The starting design is a 117-residue nanobody (VHH) directed at a lytic polysaccharide monooxygenase from Pseudomonadota.

Target sequence: KIPVRADSIQIFKWEYSAVHATRRWNYFITRSGWDPAKPLTRAQFDEKPFCTIQNDGQPYWKFNLKPAQPTIHQCQLPDRTGYQVILAVWEVADTQMGFYQIVDTHFTDTKGSPVMSPF

Starting nanobody: QVQLQESGGGLVQPGGSLRLSCAASGSGITVNGWGWYRQAPGKQRELVAAISRRGSAIYADSVKGRFTISRDNAKNTVYLQMNSLKPEDTAVYYCTAQIKEDNIQYWGQGTQVTVSS

Backbone model:
């Protein structure tokens, strides 16, 4: 589990093996009352992302840009305590495919990891 | 609907100081985290500083001790105080705001900072 600090800006770093034109990145987190003893299904996550980053050429439908390598995002983490899972989703623009990564975290009141790499 | 407006850029001699400001406008918005990025010609955009909802700040190693990020929630404004400026700090500086109501990160149009003798 990666330690994270409450009320922190978390740095997410993407290092791609192959760069694709991108629609957006969405970051979801488990519901504050989720049950880690049950299967990790989509229902265990908040329905809406806590952070969405669209590609630099907004609106994305006018600009179909490949992201920088590496891609660095900063996101304010929502209020949580204890064990939480972050679901990071990279939506590629030229297919219906997305790339998904799961990050196990532990929310603390001490200094956490400043960088997460979902890949 | 949400717009970010940067100000405070300009030409400054090495060793000088500038203060950048960025205000978020829009009805009923709350800013979670703010950030400052910069992009020099021929380089990729890099994170300079970020500040959390309650004021915790992070900095790129290249600016630690010289730059200070701060926020004024009543004005929905973020600041970047840049001291001891170096030619290497020359770039277009962009502010970002992650809006609580839609969780989308918005970007300003950028302001030029040029450090040259």
């Amino acid at each position: 589990k990666i330690p994270v600090r409450a009320d922190s800006i978390q740095i997410f770093k993407w290092e791609y093996s192959a760069v694709h034109a991108t629609r957006r990145w969405n970051y979801f987190i488990t519901r504050s009352g989720w049950d880690p003893a049950k299967p990790l299904t989509r229902a265990q996550f908040d329905e809406k992302p806590f952070c969405t980053i669209q590609n630099d050429g907004q609106p994305y439908w006018k600009f179909n840009l490949k992201p920088a390598q590496p891609t660095i995002h900063q996101c304010q983490l929502p209020d949580r305590t204890g064990y939480q899972v972050i679901l990071a989703v990279w939506e590629v623009a030229d297919t219906q495919m997305g790339f998904y990564q799961i990050v196990d975290t532990h929310f603390t009141d001490t200094k956490g990891s400043p960088v997460m790499s979902p890949f | 609907q949400v717009q970010l407006q940067e100000s405070g850029g300009g030409l400054v001699q090495p060793g000088g100081s500038l203060r950048l400001s960025c205000a978020a406008s829009g009805s009923g918005i709350t800013v979670n985290g703010w950030g400052w990025y910069r992009q020099a010609p021929g380089k990729q955009r890099e994170l300079v500083a970020a500040i959390s909802r309650r004021g915790s700040a992070i900095y790129a190693d290249s600016v630690k001790g010289r730059f200070t990020i701060s926020r004024d929630n009543a004005k929905n404004t973020v600041y970047l105080q840049m001291n001891s400026l170096k030619p290497e700090d020359t770039a277009v500086y962009y502010c970002t705001a992650q809006i609580k109501e839609d969780n989308i990160q918005y970007w300003g149009q950028g302001t030029q900072v040029t450090v040259s003798s």

Residues are numbered sequentially along each chain, not by an antibody scheme. The nanobody's CDR2 lies against target residues R5 to I11, and its CDR3 runs alongside target P49 to I53. CDR1, CDR3 and the framework also meet the target strand around Q74 and Q76. All structures and binding effects described here are computed, and none is measured.

Trial 1 makes G55I in CDR2, where the glycine only grazes target D7. Relative to the starting design, predicted affinity is lowered. The isoleucine finds no lasting partner, and binder S52 and R54 lose contacts with target D7. The branched side chain may disturb the loop without offering anything in return.

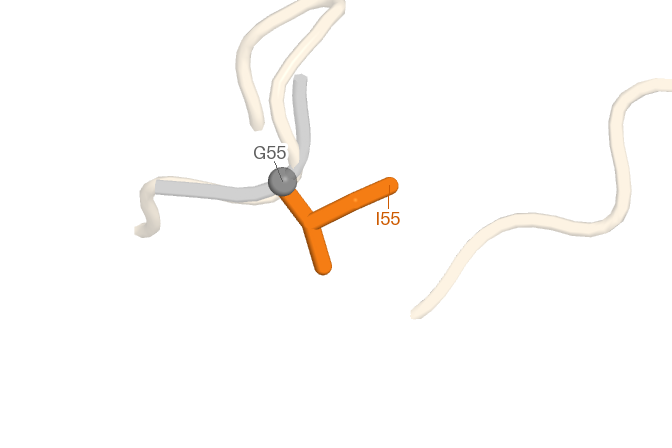
G55I, with no target residue near enough to draw; close-ups show old side chains in gray, new ones in orange and target residues in blue. In every panel, a dashed line is a polar contact in that particular model; the description keeps to bonds found in a majority of the models.

Trial 2 combines G33Y+T96G+N103S. Binder G33 has only glancing contact with target I9 and Q76, T96 hydrogen-bonds to target Q74, and N103 lies along target P49, F50 and T52. Given these changes, predicted binding drops. The tyrosine packs against target I9 and Q74 to Q76, but the pose shifts, the bond from position 96 disappears, and the serine no longer packs on P49. The ring may displace the nanobody, although no change can be blamed individually.

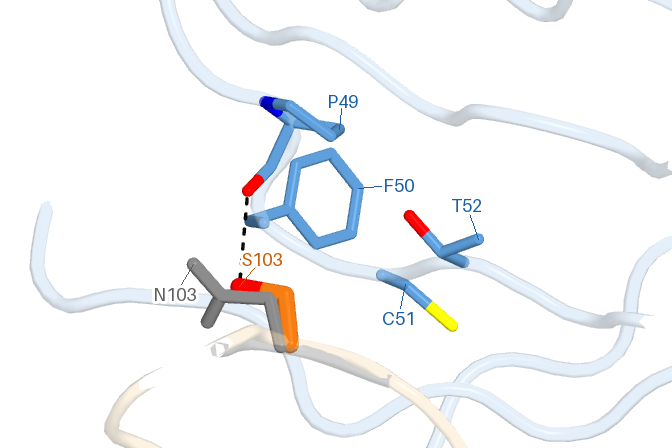
N103S beside target P49, F50, C51 and T52.

Trial 3 tests I51L+S52V. Binder I51 scarcely reaches target I9, whereas S52 hydrogen-bonds to the backbone and side chain of target D7 and packs against D7, S8 and I9. For predicted binding, the pair is strongly detrimental. No reliable pose emerges. Valine replaces a hydroxyl with branched bulk, a plausible cause that cannot be separated from I51L.

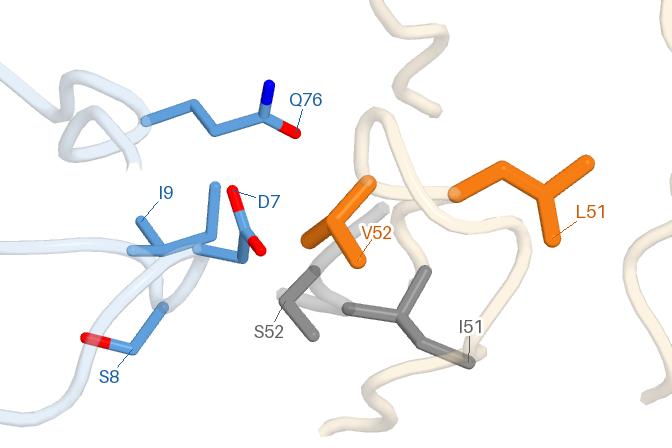
I51L+S52V with target D7, S8, I9 and Q76.

Trial 4 introduces S52R+S56K+I58A. Binder S52 sits against target D7 to I9, S56 hydrogen-bonds to target R5, and I58 rests on target I9 and I11. Incorporating these changes is expected to reduce affinity sharply. The complex can no longer be modelled with confidence. Crowding at 52, a positive charge near target R5 and lost hydrophobic surface at 58 could each contribute.

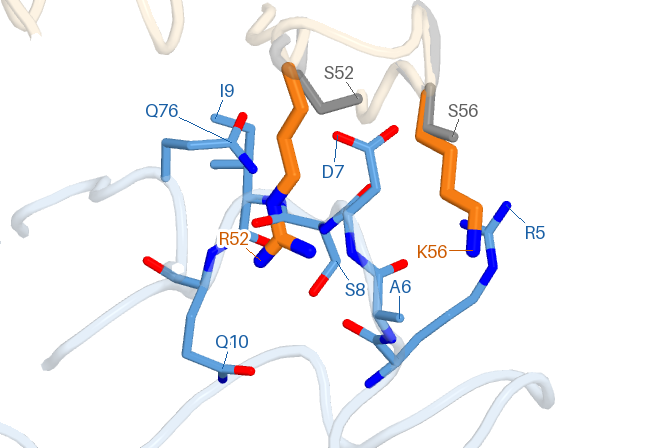
S52R and S56K, laid onto the earlier design's pose, near target R5 to Q10 and Q76.

Trial 5 considers N32D, at a CDR1 residue that packs against target Q76. Predicted affinity is neither raised nor lowered, so the starting design remains the best so far. Aspartate, similar in shape to asparagine, keeps the contact, and its charge appears to matter little here.

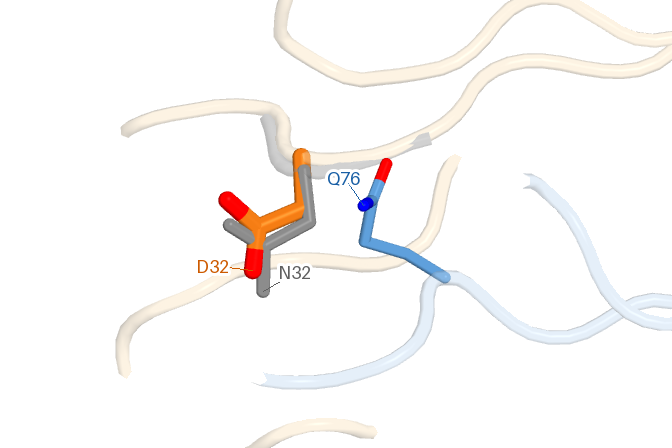
N32D next to target Q76.

Trial 6 pairs G33S+S52G. Binder G33 brushes target I9 and Q76, and S52 bonds to target D7. With both changes, modelled binding falls. Neither new residue makes more than light contact. Binder R53 gains a salt bridge to target D7, but R54 loses its backbone bond there and Q98 leaves target C51 and C75. Removing the side chain at 52 may loosen CDR2, though G33S could share responsibility.

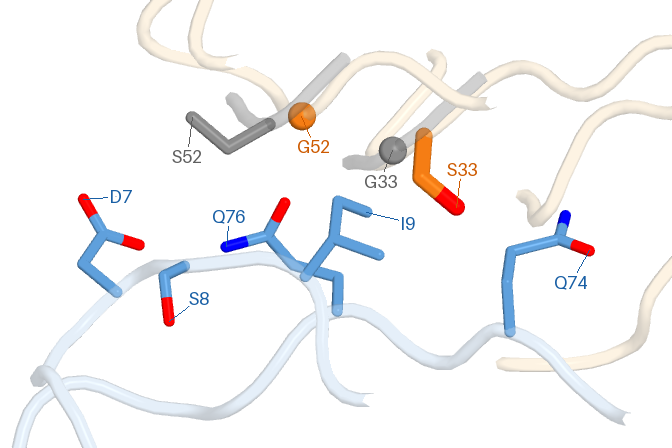
G33S+S52G among target D7, S8, I9, Q74 and Q76.

Trial 7 makes S52L alone, replacing the serine that nestles against target D7, S8 and I9. The change is predicted to be highly detrimental to binding. No dependable pose is found. This isolates position 52 and suggests that the space beside the target strand cannot take a large hydrophobic side chain.

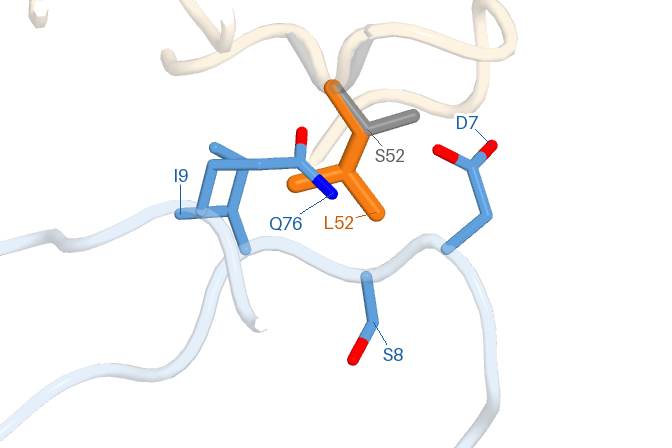
S52L, laid onto the earlier design's pose, with target D7, S8, I9 and Q76.

Trial 8 tests N32V, again at the asparagine lying on target Q76. Incorporating it is not expected to alter affinity appreciably, and it is not kept. Valine also packs against Q76, while binder R53 gains a salt bridge to target D79 and Q98 loses touch with target C75. This contact apparently accepts polar and nonpolar side chains of modest size.

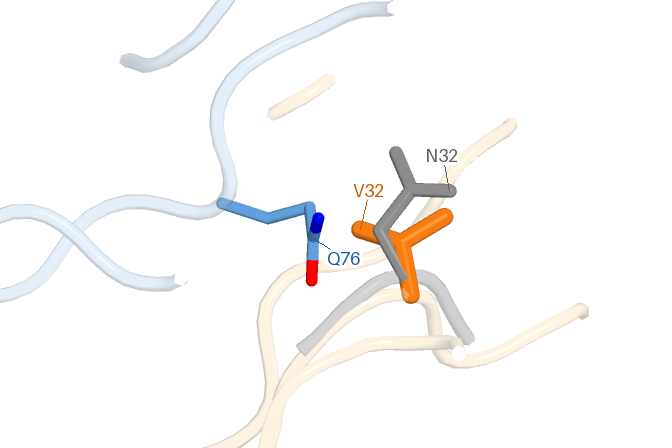
N32V next to target Q76.

Trial 9 considers N103Q in CDR3. The asparagine hydrogen-bonds to the backbone of target P49, packs against P49 and F50, and pairs its main chain with that of target T52. Predicted affinity is essentially unchanged, and the asparagine stays. Glutamine loses the bond to P49 but retains the packing and main-chain pairing, which probably matter more.

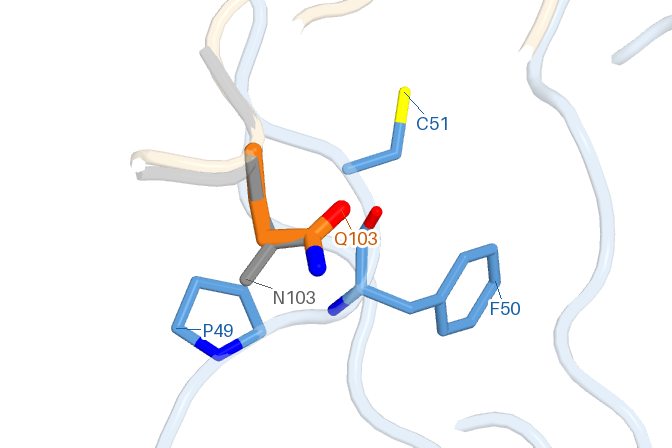
N103Q beside target P49, F50 and C51.

Trial 10 makes S52N, exchanging the hydroxyl that bonds to target D7 for an amide. Given this change, predicted binding drops steeply. The nanobody has no credible placement on the target. Asparagine can form hydrogen bonds, so polarity alone is evidently insufficient, and its greater size is the likely problem.

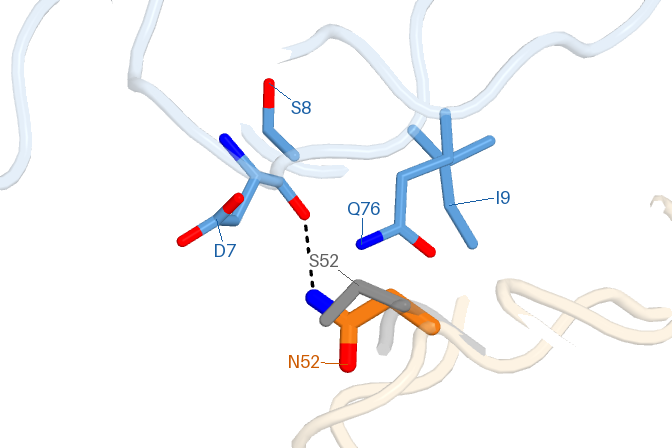
S52N with target D7, S8, I9 and Q76.

Trial 11 combines Q98F+Q105M in CDR3. Binder Q98 hydrogen-bonds to the backbone of target F50 and Q76 and packs against C51, C75 and Q76. Binder Q105 pairs its main chain with target T52, packs against I53 and bonds to the backbone of Q74. For modelled binding, the combination is severely detrimental. No trustworthy pose results. Neither new side chain can donate a hydrogen bond, which may leave target backbone groups unsatisfied.

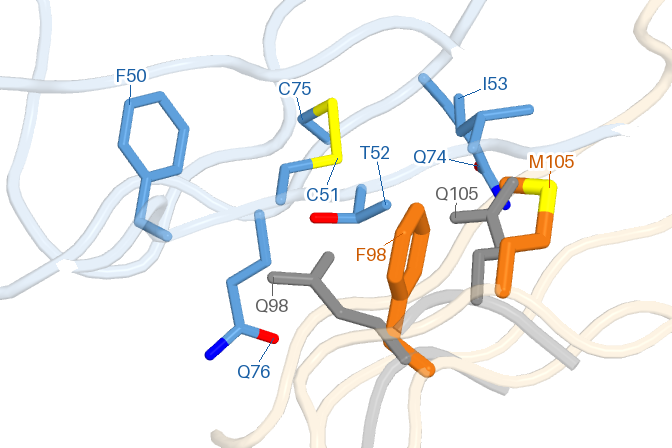
Q98F+Q105M among target F50 to I53 and Q74 to Q76.

Trial 12 introduces Y59I+Q105W. Binder Y59 has no persistent target contact, while Q105 touches target T52, I53 and Q74. Incorporating the pair is predicted to boost affinity, and this becomes the best design so far. Tryptophan keeps the glutamine's hydrogen bonds and adds packing against target Q74 and C75, although binder T96 and Q98 lose some contacts. Its ring NH and broad surface offer a likely explanation, since I59 makes no steady contact, but the changes are not tested separately.

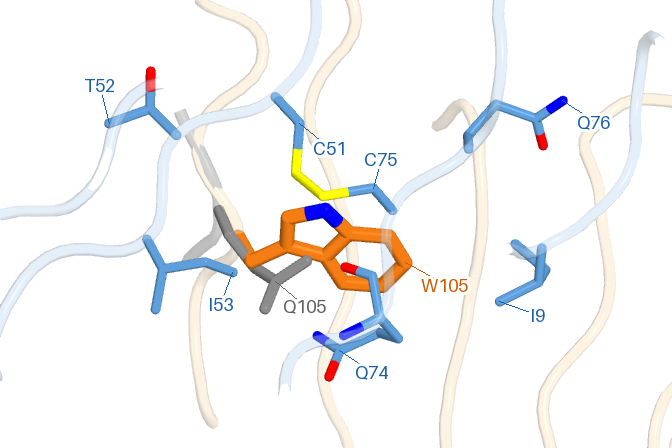
Q105W with target I9, C51 to I53 and Q74 to Q76.

Trial 13 considers I59W, at the CDR2 position that still lacks a partner. Relative to the best design so far, predicted affinity is raised, and the change is carried forward. The tryptophan packs against target M116, S117 and P118, and its main chain hydrogen-bonds with S117 and F119. Binder L47 now meets target F119 instead of I11, and S56 bonds to the backbone of target V115. The large ring appears to recruit the target's C-terminal segment as an additional strand beside CDR2.

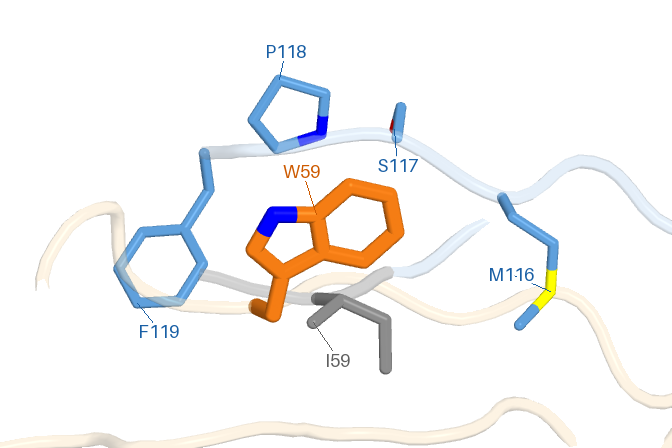
I59W against target M116, S117, P118 and F119.

Trial 14 makes R53Y, where the arginine hydrogen-bonds to target Q76 through its backbone. Given this change, computed binding stays about level, and the arginine is retained. Tyrosine preserves the bond, as expected for a main-chain interaction. New contacts from binder G33 to target Q76 and from S56 to target P114 bring no evident advantage.

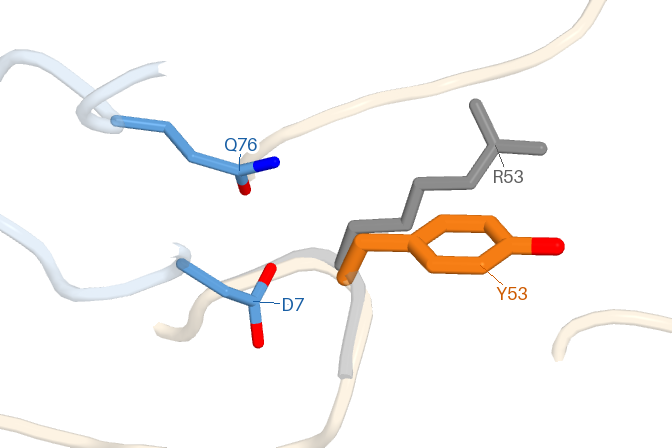
R53Y near target D7 and Q76.

Trial 15 pairs S52A+N103G. Binder S52 now bonds to target D7 and packs against D7, I9 and Q76, while N103 bonds to target P49 and T52 and packs against F50. For predicted binding, the pair is very detrimental. The pose becomes too uncertain to interpret. Alanine is small, so crowding is an unlikely cause. Loss of the hydroxyl, a more flexible CDR3, or both may be responsible.

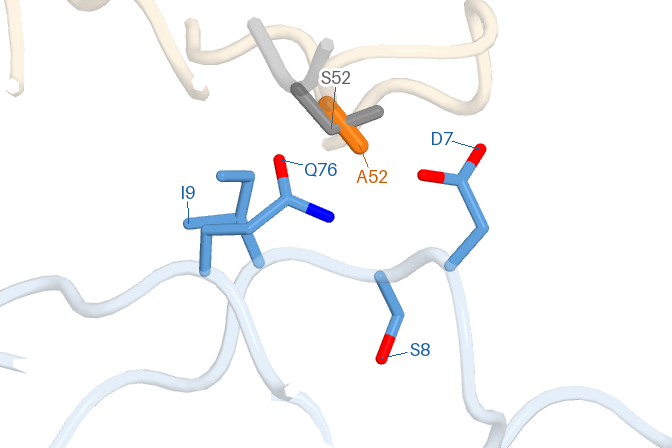
S52A with target D7, S8, I9 and Q76.

Trial 16 tests R54N. The arginine packs against target D7, bonds to it through the backbone, and forms a salt bridge with target D79. Incorporating the change is expected to reduce affinity. Asparagine only skims target D7, G112 and P114, and binder S52 loses contacts with D7 as well. A long, positive side chain probably suits this acidic patch better than a short, neutral one.

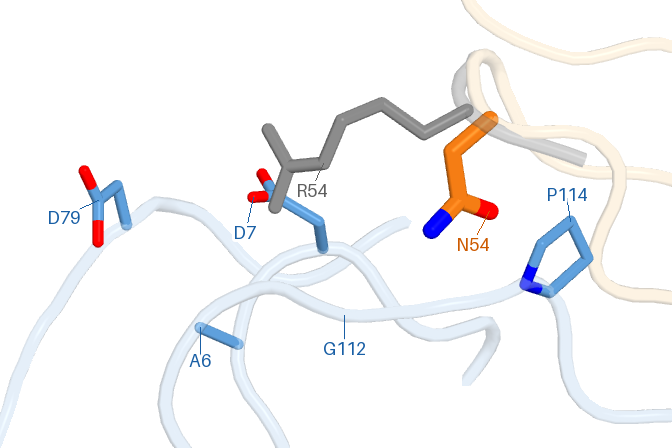
R54N near target A6, D7, D79, G112 and P114.

Trial 17 considers R53N+R54N+I104Y. Binder R53 bonds to target Q76, R54 engages target D7 and D79, and I104 packs against target T52 and Q54. Predicted affinity is greatly lowered. N53 adds a hydrogen bond to target Q76 and Y104 adds one to target Q54, but the contacts with D7 erode as they do with R54N alone. Removing both positive charges may deepen the loss, although the contacts do not account for its size.

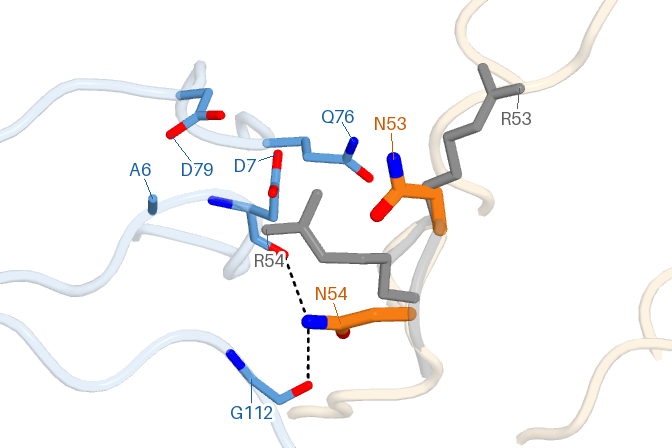
R53N and R54N with target A6, D7, Q76, D79 and G112.

Trial 18 combines N32S+G55Y+I58V. Binder N32 now lightly touches target Q76, G55 grazes target D7, P114 and M116, and I58 packs against target I9, I11 and F119. Given these changes, predicted binding rises, and all are kept. S32 hydrogen-bonds to Q76, Y55 packs against P114, and V58 retains I9 and F119 while giving up I11. Binder L47 and A50 gain packing on target Q74, and W107 bonds to the backbone of target Q54.

Binder S52 and R54 lose the same D7 contacts as with G55I, so these are not indispensable. Here the new contacts may compensate, with the target's C-terminal segment now offering position 55 a partner. No single change can be credited.

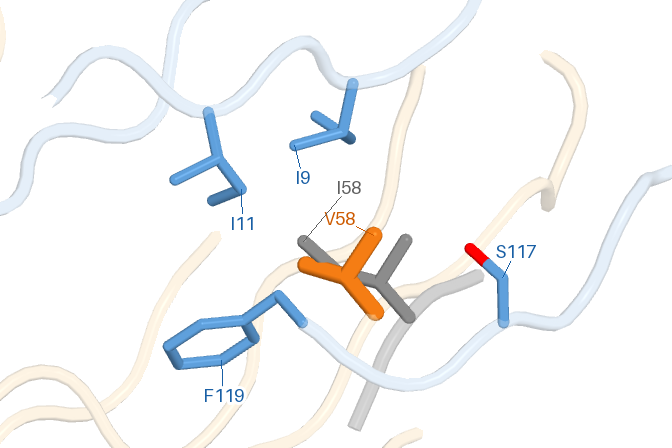
I58V with target I9, I11, S117 and F119.

The best design overall carries N32S+G55Y+I58V+Y59W+Q105W. It is predicted to bind far better than the starting design, and its interface is modelled with confidence.

Final nanobody: QVQLQESGGGLVQPGGSLRLSCAASGSGITVSGWGWYRQAPGKQRELVAAISRRYSAVWADSVKGRFTISRDNAKNTVYLQMNSLKPEDTAVYYCTAQIKEDNIWYWGQGTQVTVSS

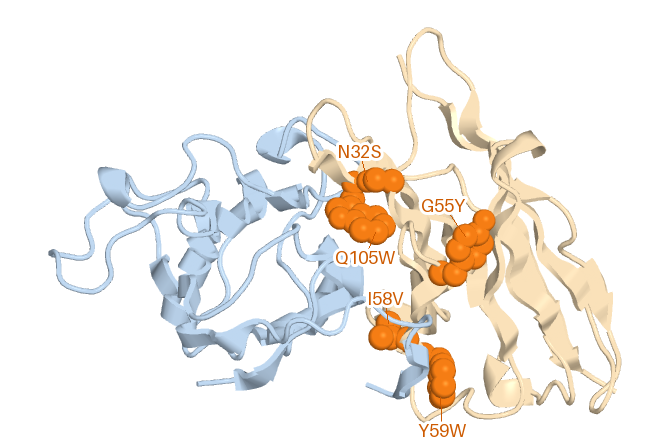
The final complex, with the target in pale blue, the binder in pale orange and side chains that differ from the start as orange spheres.

The predictions favor a binder that pairs backbone with the target on both sides of the site: CDR3 positions 103 and 105 with target T52, and CDR2 positions 57 and 59 with target V115 to F119. Tryptophan at 59 has the clearest individual support. Tryptophan at 105, supplying both surface and a hydrogen-bond donor, is favored as part of a pair. Between these regions, the predictions favor a small serine at 52, arginine at 54 beside target D7 and D79, and an aliphatic residue at 58 against target I9 and F119. Glutamine at 98 maintains polar contacts with target F50 and Q76.

Binder positions 32, 53 and 103 tolerate some substitution, and the best design uses serine at 32 to bond with target Q76. The predictions argue against replacing S52, especially with anything larger, against neutralizing R54, against removing the side-chain donors at 98 and 105 together, and against bulk at 55 that finds no target surface to rest on.